User: What surface of cytochrome c6, from an unclassified Moorena, does this 94-residue minibinder cover?

Target: MDPAALAKSAQVFAGNCASCHAGGKNLINAQKTLKKDALEKYGMYSKDKIVYQITNGKPPMPAFKGRLKPDVITALADYVLYQADNGWQ

Starting binder: GEEFKFKEAKDFGRELRKAFRRVTRLIRKVAKDNPELEENLLNQFRNFQKILRELFKALGIDLKNLKDIEKNKEKIQRIIGESVKDFKKFVRKQ

Folding the sequences together gives this model.
């Protein structure tokens, strides 16, 4: 992942996602984290599925369509997969 | 490291304001002499706060209702504590 894109996506993640997904966790459902093993277990280790869920939400996770542009949502999905592959360091 | 705790529901508002002021102070310290970074971090923190409020609304927890706050005290302390801690960690890396 491009270093500039990574830095930008980290800022967007901090402002939009980290309230629930701090450190790749899930503060609402402790099992359904953004870590690689949980993404695989729950069938979410897929860019398309992550894009879909960020776009449309899944209560209590809000929908981000209309808040974030589609290219920003795509970059967030790439960021989540990148971080999952690297252990959320 | 700081935990987010409050003794009684009536103390929640004061403790939350204190926690958020500590984040704002950290942002200003990290972004000293860099107004563009400071503005970016303050904007991200404002959005973080908005999403956090929407989360509690989606959970059916009215943060203006003392009975709701008391009933959900441990959940509120955990969610806010961990999310604020992580946001401060992000700020320190900037």
């Amino acid at each position: 992942m491009d270093p500039a894109a990574l830095a930008k996506s980290a800022q967007v993640f901090a402002g939009n996602c980290a309230s629930c997904h701090a450190g790749g966790k899930n503060l609402i459902n402790a099992q359904k984290t953004l870590k690689k093993d949980a993404l695989e277990k729950y069938g979410m280790y897929s860019k398309d599925k992550i894009v879909y869920q960020i776009t449309n939400g899944k209560p209590p996770m809000p929908a981000f369509k209309g808040r974030l542009k589609p290219d920003v949502i795509t970059a967030l999905a790439d960021y989540v997969l990148y971080q999952a592959d690297n252990g959320w360091q | 490291g700081e935990e987010f705790k409050f003794k009684e529901a009536k103390d929640f508002g004061r403790e939350l304001r204190k926690a958020f002021r500590r984040v704002t102070r950290l942002i200003r310290k990290v972004a000293k002499d860099n107004p563009e970074l400071e503005e970016n971090l303050l904007n991200q923190f404002r959005n973080f706060q908005k999403i956090l409020r929407e989360l509690f609304k989606a959970l059916g927890i009215d943060l203006k209702n003392l009975k709701d706050i008391e009933k959900n005290k441990e959940k509120i302390q955990r969610i806010i504590g961990e999310s604020v801690k992580d946001f401060k960690k992000f700020v320190r890396k900037q």

Expert: It covers a helical stretch of the target from Ala10 to Asn16, the following loop through Ser19, Lys25, Leu27 and Ile28, and loop residues Pro60, Phe64 and Arg67. The binder lays its second and third helices across this mix of small, hydrophobic and charged side chains. All structures and outcomes here are computed, with none measured experimentally. Each round is compared with the reference, the best design so far, and its mutations carry forward only if it is superior by the score.

User: How does F87V fare in the first round?

Expert: It is far inferior by the score, so the starting design remains the reference. The binder's Phe87, in helix 3, rests against target Ala14, whereas the valine variant has no reliably predicted binding position. A short, branched side chain may be unable to fill that space.

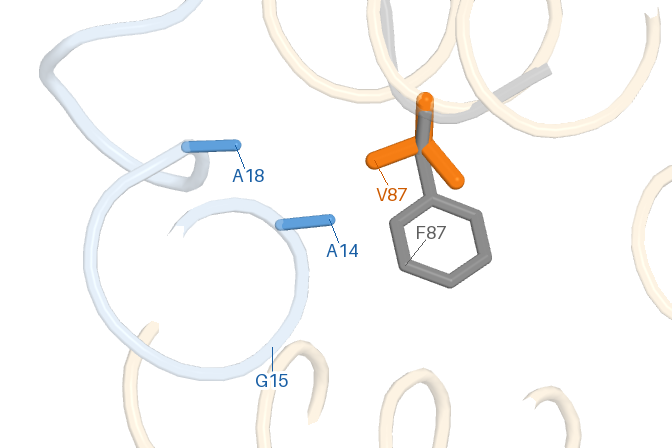
F87V beside target Ala14, Gly15 and Ala18, with the old side chain gray, the new one orange and target residues blue. In every panel, a dashed line is a polar contact in that particular model; the text follows the consensus of the predictions, so the two can differ.

User: What about L66E+F87M?

Expert: The pair is superior by the score and becomes the reference. Met87 keeps the contact with target Ala14, plausibly because it has the reach valine lacks, while neither leucine nor glutamate at binder position 66 steadily touches the target. Binder Ser83 gains a hydrogen bond to the backbone of target Ser19. Binder Asp86 trades its bond to target Gly23 for a salt bridge with Lys25, and binder Ile79 leaves target Leu27. Neither mutation can be credited alone.

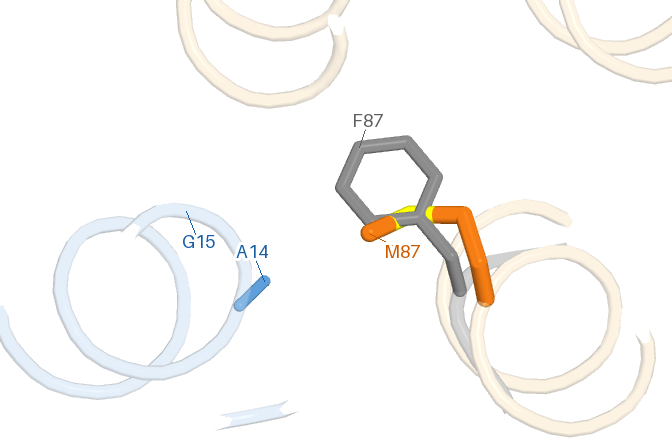
F87M next to target Ala14 and Gly15.

User: What does L52Y+K93F do?

Expert: By the score it is inferior, and both are dropped. Tyr52, in helix 2, lies against target Ser19 as leucine does, but Phe93 loses the lysine's hydrogen bond to the backbone of target Gln89. Binder Asn47 also loses its hydrogen bonds to target Gly15 and Asn16, and binder Leu55 parts from target Pro60.

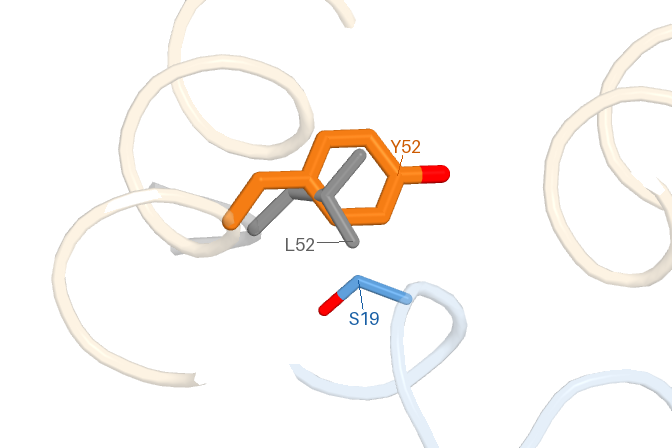
L52Y beside target Ser19.

User: And L52F by itself?

Expert: This too is inferior by the score. Phe52 still meets target Ser19, yet the same contacts of binder Asn47 and Leu55 disappear with Lys93 unchanged. That suggests an aromatic ring at position 52 disturbs how the neighboring turns of helix 2 sit.

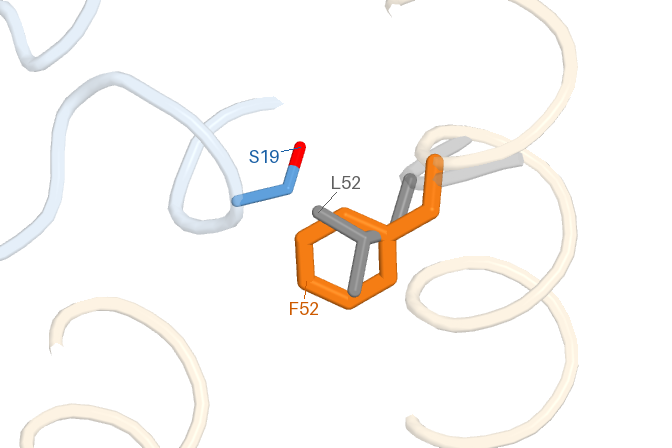
L52F with target Ser19.

User: How does Q94T turn out?

Expert: It comes out inferior by the score. The binder's terminal Gln94 only grazes target Gln11, and threonine makes no lasting contact. Binder Ser83 loses its hydrogen bond to target Ser19, though the contacts do not show how a change at the terminus would cause that.

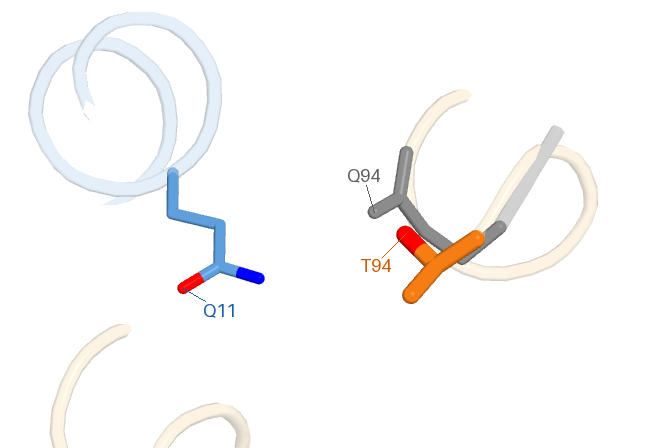
Q94T near target Gln11.

User: What happens with F48N?

Expert: The variant is far inferior by the score. Phe48, in helix 2, presses against target Ala18 and Ser19 while its backbone hydrogen-bonds to that of Gly15. Asparagine only brushes this patch, and helix 3 loses interactions at Ser83, Asp86 and Met87. The broad ring probably helps seat both helices against these small target residues.

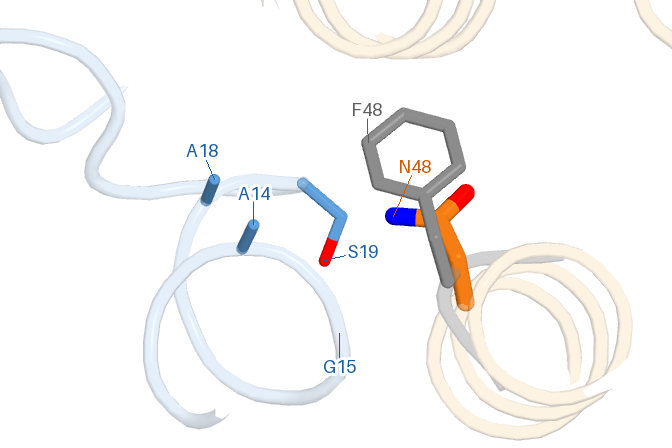
F48N among target Ala14, Gly15, Ala18 and Ser19.

User: And S83V?

Expert: It is inferior by the score, by a wide margin. Ser83, in helix 3, sits against target Ser19 and hydrogen-bonds to its backbone. With valine, no dependable arrangement of the complex emerges. Valine lacks the hydroxyl and adds a branch, which may crowd a place where the proteins approach closely.

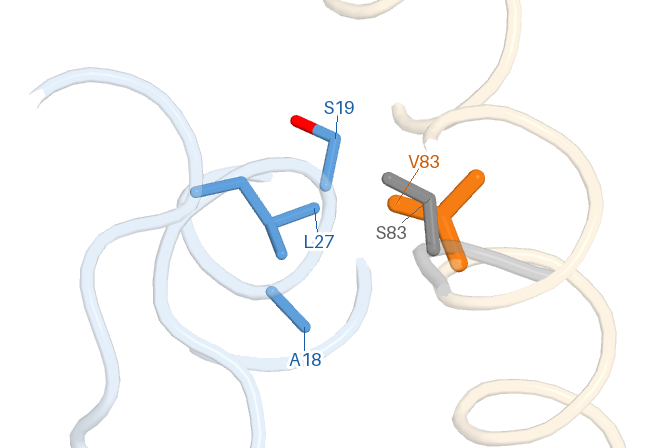
S83V beside target Ala18, Ser19 and Leu27.

User: What comes of I51R?

Expert: This mutation is superior by the score and joins L66E+F87M in the reference. Ile51, in helix 2, contacts target Phe64. Arginine keeps that contact and also lies against target Asn16, forming a hydrogen bond with it. Its long nonpolar stem and polar tip seem to suit this mixed patch, despite the nearby positive charge of target Arg67. Binder Asn47 loses its hydrogen bonds and binder Phe48 leaves target Ala18, while binder Ile79 and Asp86 regain target Leu27 and Gly23, respectively.

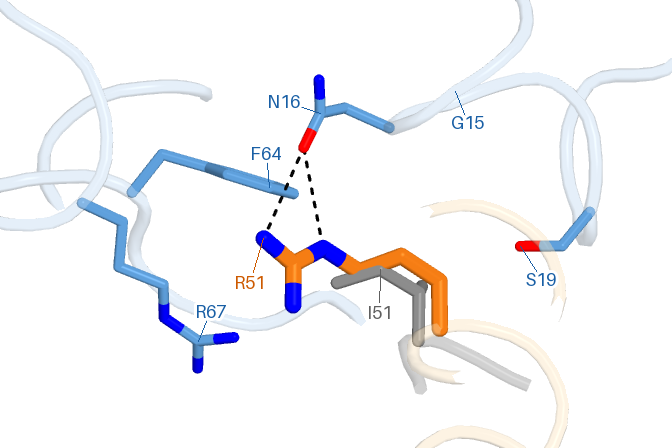
I51R with target Asn16, Phe64 and Arg67.

User: How does F48D compare?

Expert: By the score, it is far inferior to the new reference. Binder Phe48 engages target Gly15 and Ser19, but the aspartate variant cannot be placed with confidence. As with asparagine, losing the ring is a likely cause, and burying a charge may add to the cost.

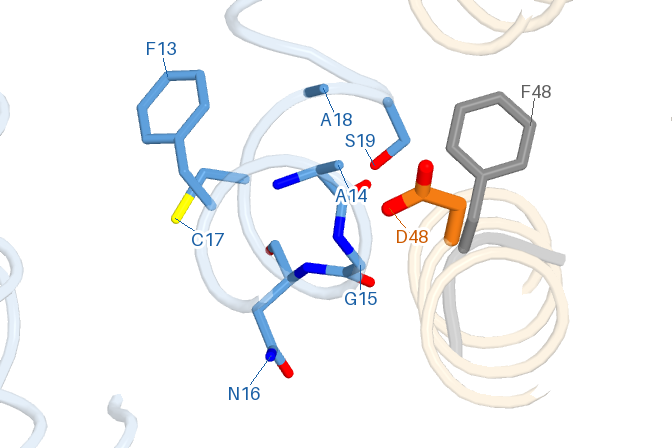
F48D, overlaid on the earlier design's pose, beside target residues Phe13 to Ser19.

User: What about E15A?

Expert: The two designs are about level by the score, and the reference keeps Glu15. This binder position is in helix 1, where neither glutamate nor alanine makes a steady target contact, consistent with the lack of effect.

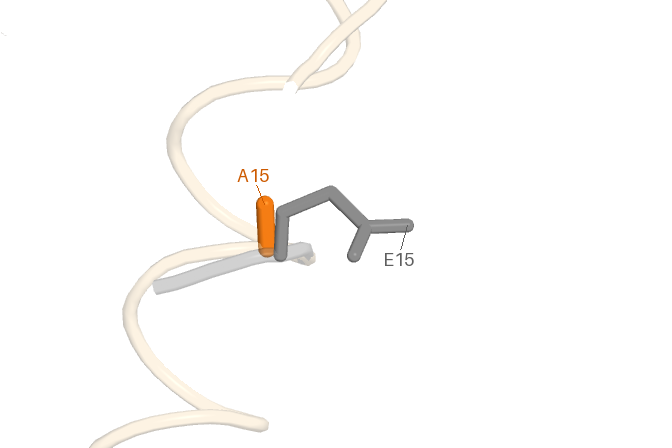
E15A, with no target residue close enough to be drawn.

User: And L55F+R78E together?

Expert: Together they are inferior by the score. In helix 2, Leu55 touches target Ile28, and phenylalanine extends this to Cys20 and Leu27. In helix 3, Glu78 loses the arginine's hydrogen bond to the backbone of target Leu27, although binder Ser83 regains its bond to target Ser19. Added contacts do not guarantee improvement, and either mutation could be responsible.

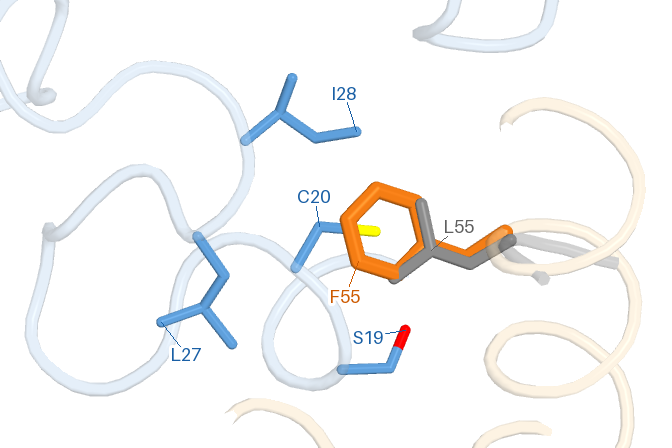
L55F near target Ser19, Cys20, Leu27 and Ile28.

User: What does F90Y give?

Expert: It gives a design far inferior by the score. Phe90, in helix 3, covers Ala10, Gln11 and Ala14 on the target's helix, while tyrosine retains only Ala14. The added hydroxyl may be hard to accommodate against this alanine-rich surface.

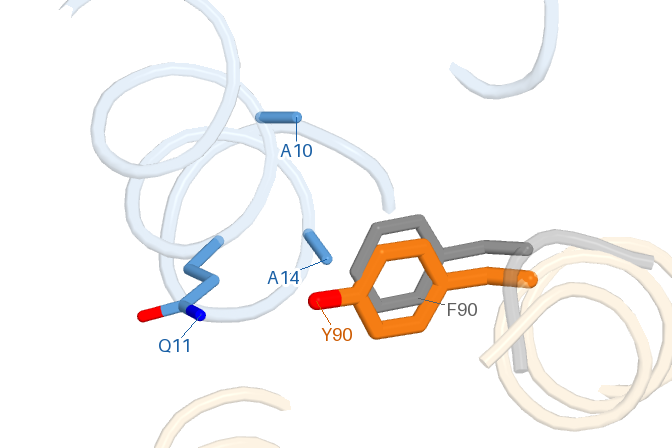
F90Y against target Ala10, Gln11 and Ala14.

User: And the combination R78N+F90Y?

Expert: That is also far inferior by the score. Binder Asn78 lacks the arginine's bond to target Leu27, but this time Tyr90 keeps the phenylalanine's contacts. Since F90Y alone does so poorly, it may account for much of the result, and lost packing is probably not the whole explanation.

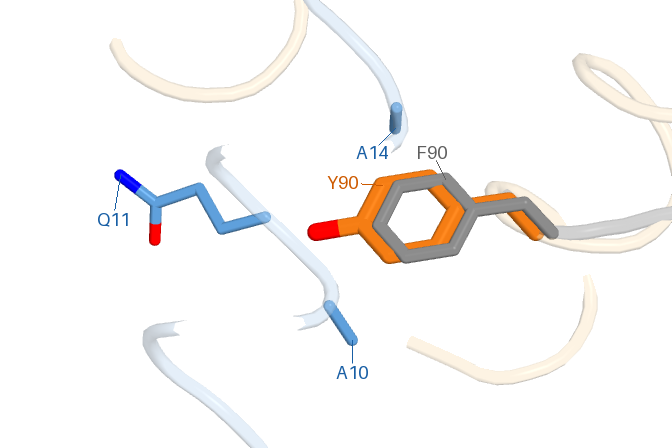
F90Y in the double mutant, with target Ala10, Gln11 and Ala14.

User: How does S83E do?

Expert: By the score it is greatly inferior. Binder Ser83 nestles against target Ser19, and with glutamate the predicted placement becomes uncertain. Both a nonpolar and a charged replacement fare badly here, which points to limited room as the shared problem.

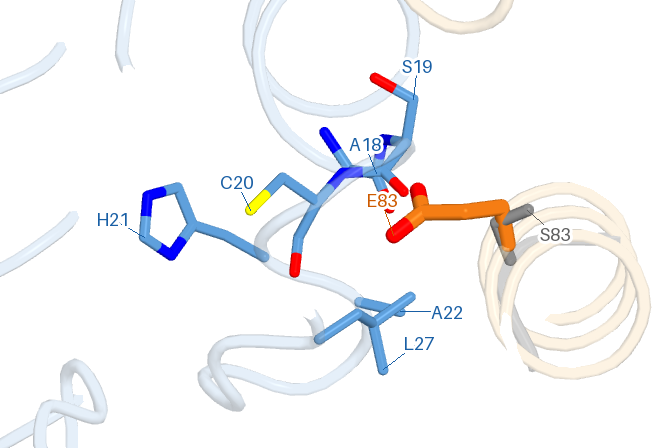
S83E, superimposed on the earlier design's pose, near target Ala18 to Ala22 and Leu27.

User: What is the result of R51G?

Expert: The result is far inferior by the score. Glycine gives up the arginine's contacts with target Asn16 and Phe64 and merely skims Ser19. Binder Arg78 loses its bond to target Leu27, and binder Lys50 comes near the like-charged target Arg67. Contacts regained by binder Phe48 and Ser83 do not compensate. Glycine may also loosen helix 2.

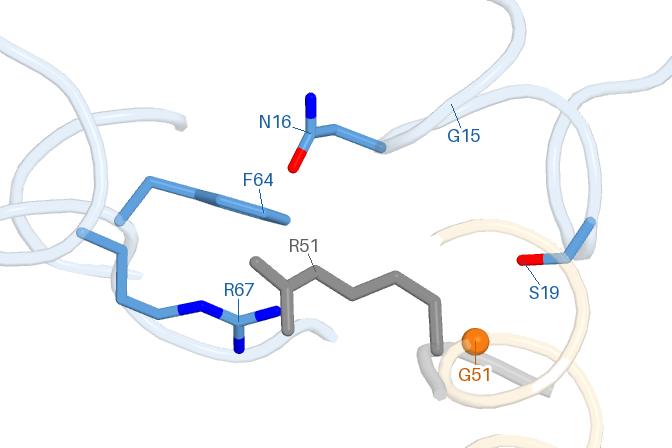
R51G near target Asn16, Ser19, Phe64 and Arg67.

User: What about L52Q?

Expert: It is superior by the score, so the reference now includes Gln52. Leucine rests on target Ser19, whereas glutamine makes only glancing contact, so the contacts do not explain the gain. Perhaps a flexible polar side chain is easier to accommodate here than leucine or an aromatic ring.

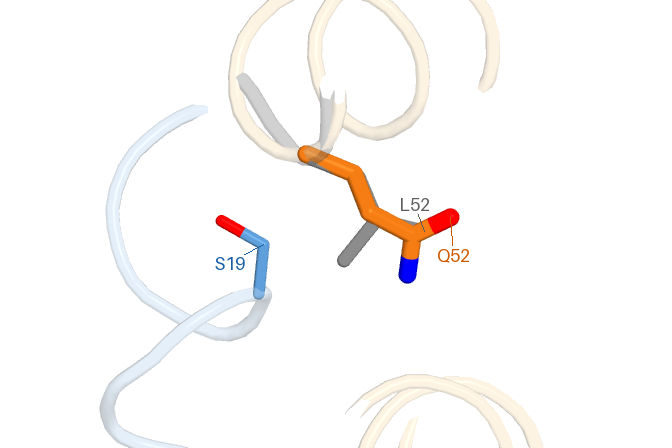
L52Q alongside target Ser19.

User: How does F90K fare?

Expert: It proves far inferior by the score. The ring's packing against target Ala10, Gln11 and Ala14 gives way to faint contacts with Phe13, Ala14 and Tyr79. Binder Asn40 gains a hydrogen bond to target Gln11, while binder Gln44 leaves target Gly15. Taken with tyrosine, this suggests the patch prefers a wholly nonpolar partner.

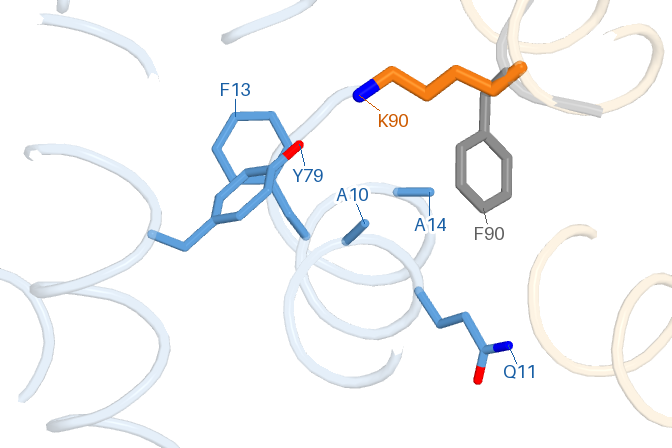
F90K with target Ala10, Gln11, Phe13, Ala14 and Tyr79.

User: And R51D?

Expert: Aspartate is far inferior to arginine by the score. In place of the contacts with target Asn16 and Phe64, there is no trustworthy model of the complex. A negative charge might seem attractive near target Arg67, but aspartate probably lacks the length and nonpolar surface this position uses.

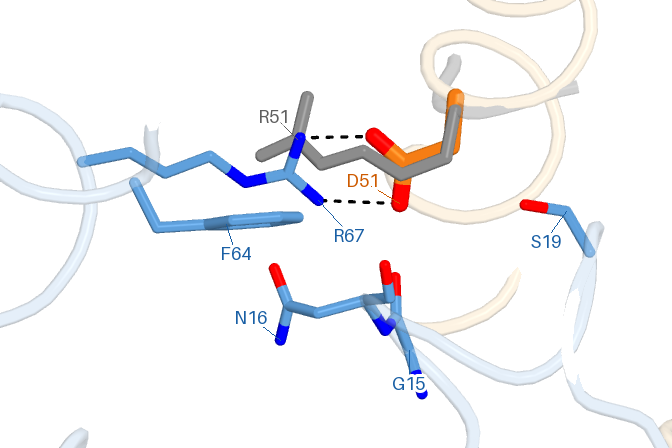
R51D beside target Asn16, Phe64 and Arg67.

User: What does R51P do?

Expert: It leaves the design far inferior by the score. The arginine that spans target Asn16 and Phe64 is gone, and the binder has no clear predicted placement. Proline also lacks the backbone hydrogen needed for helical bonding, so it may distort helix 2.

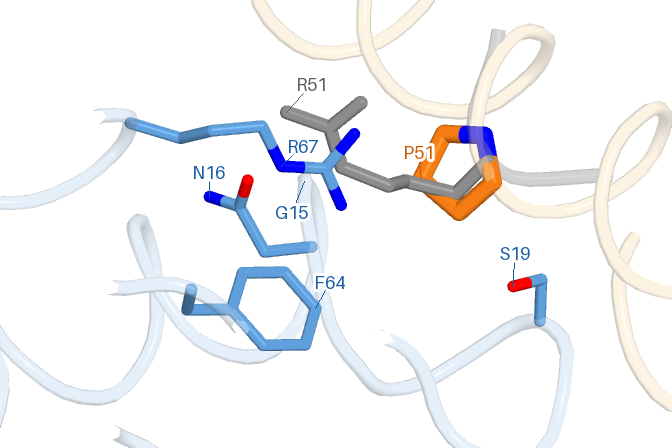
R51P next to target Asn16, Phe64 and Arg67.

User: Which design is best overall?

Expert: The one carrying I51R+L52Q+L66E+F87M. It is far superior to the start by the score, and its interface is predicted with confidence.

Final binder: GEEFKFKEAKDFGRELRKAFRRVTRLIRKVAKDNPELEENLLNQFRNFQKRQRELFKALGIDLKNEKDIEKNKEKIQRIIGESVKDMKKFVRKQ

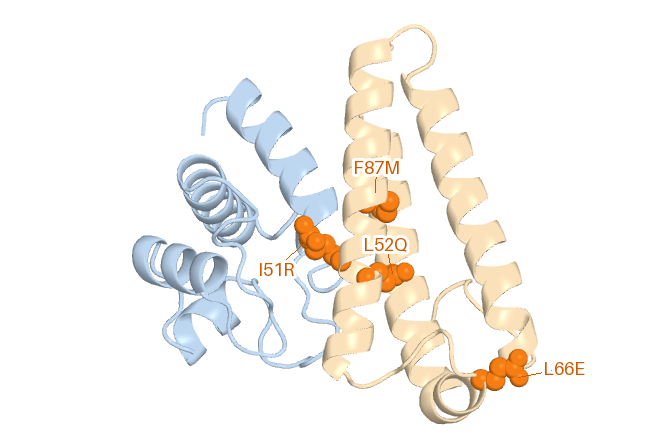
The whole final complex, with the target pale blue, the binder pale orange and side chains that differ from the start as orange spheres.

User: What does this target want from a binder?

Expert: The predictions favor substantial nonpolar side chains over the target's small residues: binder Phe48 on Ala18 and Ser19, with a backbone bond to Gly15, binder Met87 on Ala14, and binder Phe90 across Ala10, Gln11 and Ala14. They also favor a small serine at binder position 83, facing target Ser19, and a long arginine at 51, reaching target Asn16 and Phe64. Glutamine is preferred at 52, for reasons that remain unclear.

Around this center, binder Leu55, Leu59 and Ile79 cover the target's Leu27 and Ile28 patch. Binder Glu54 and Glu82 form modelled salt bridges with target Arg67 and Lys25, and binder Arg78, Asp86 and Lys93 bond to the target's backbone, though no round isolates these contributions.

The predictions argue against small polar residues at binder position 48, glycine, aspartate or proline at 51, aromatic rings at 52, bulkier side chains at 83, valine at 87, and tyrosine or lysine at 90.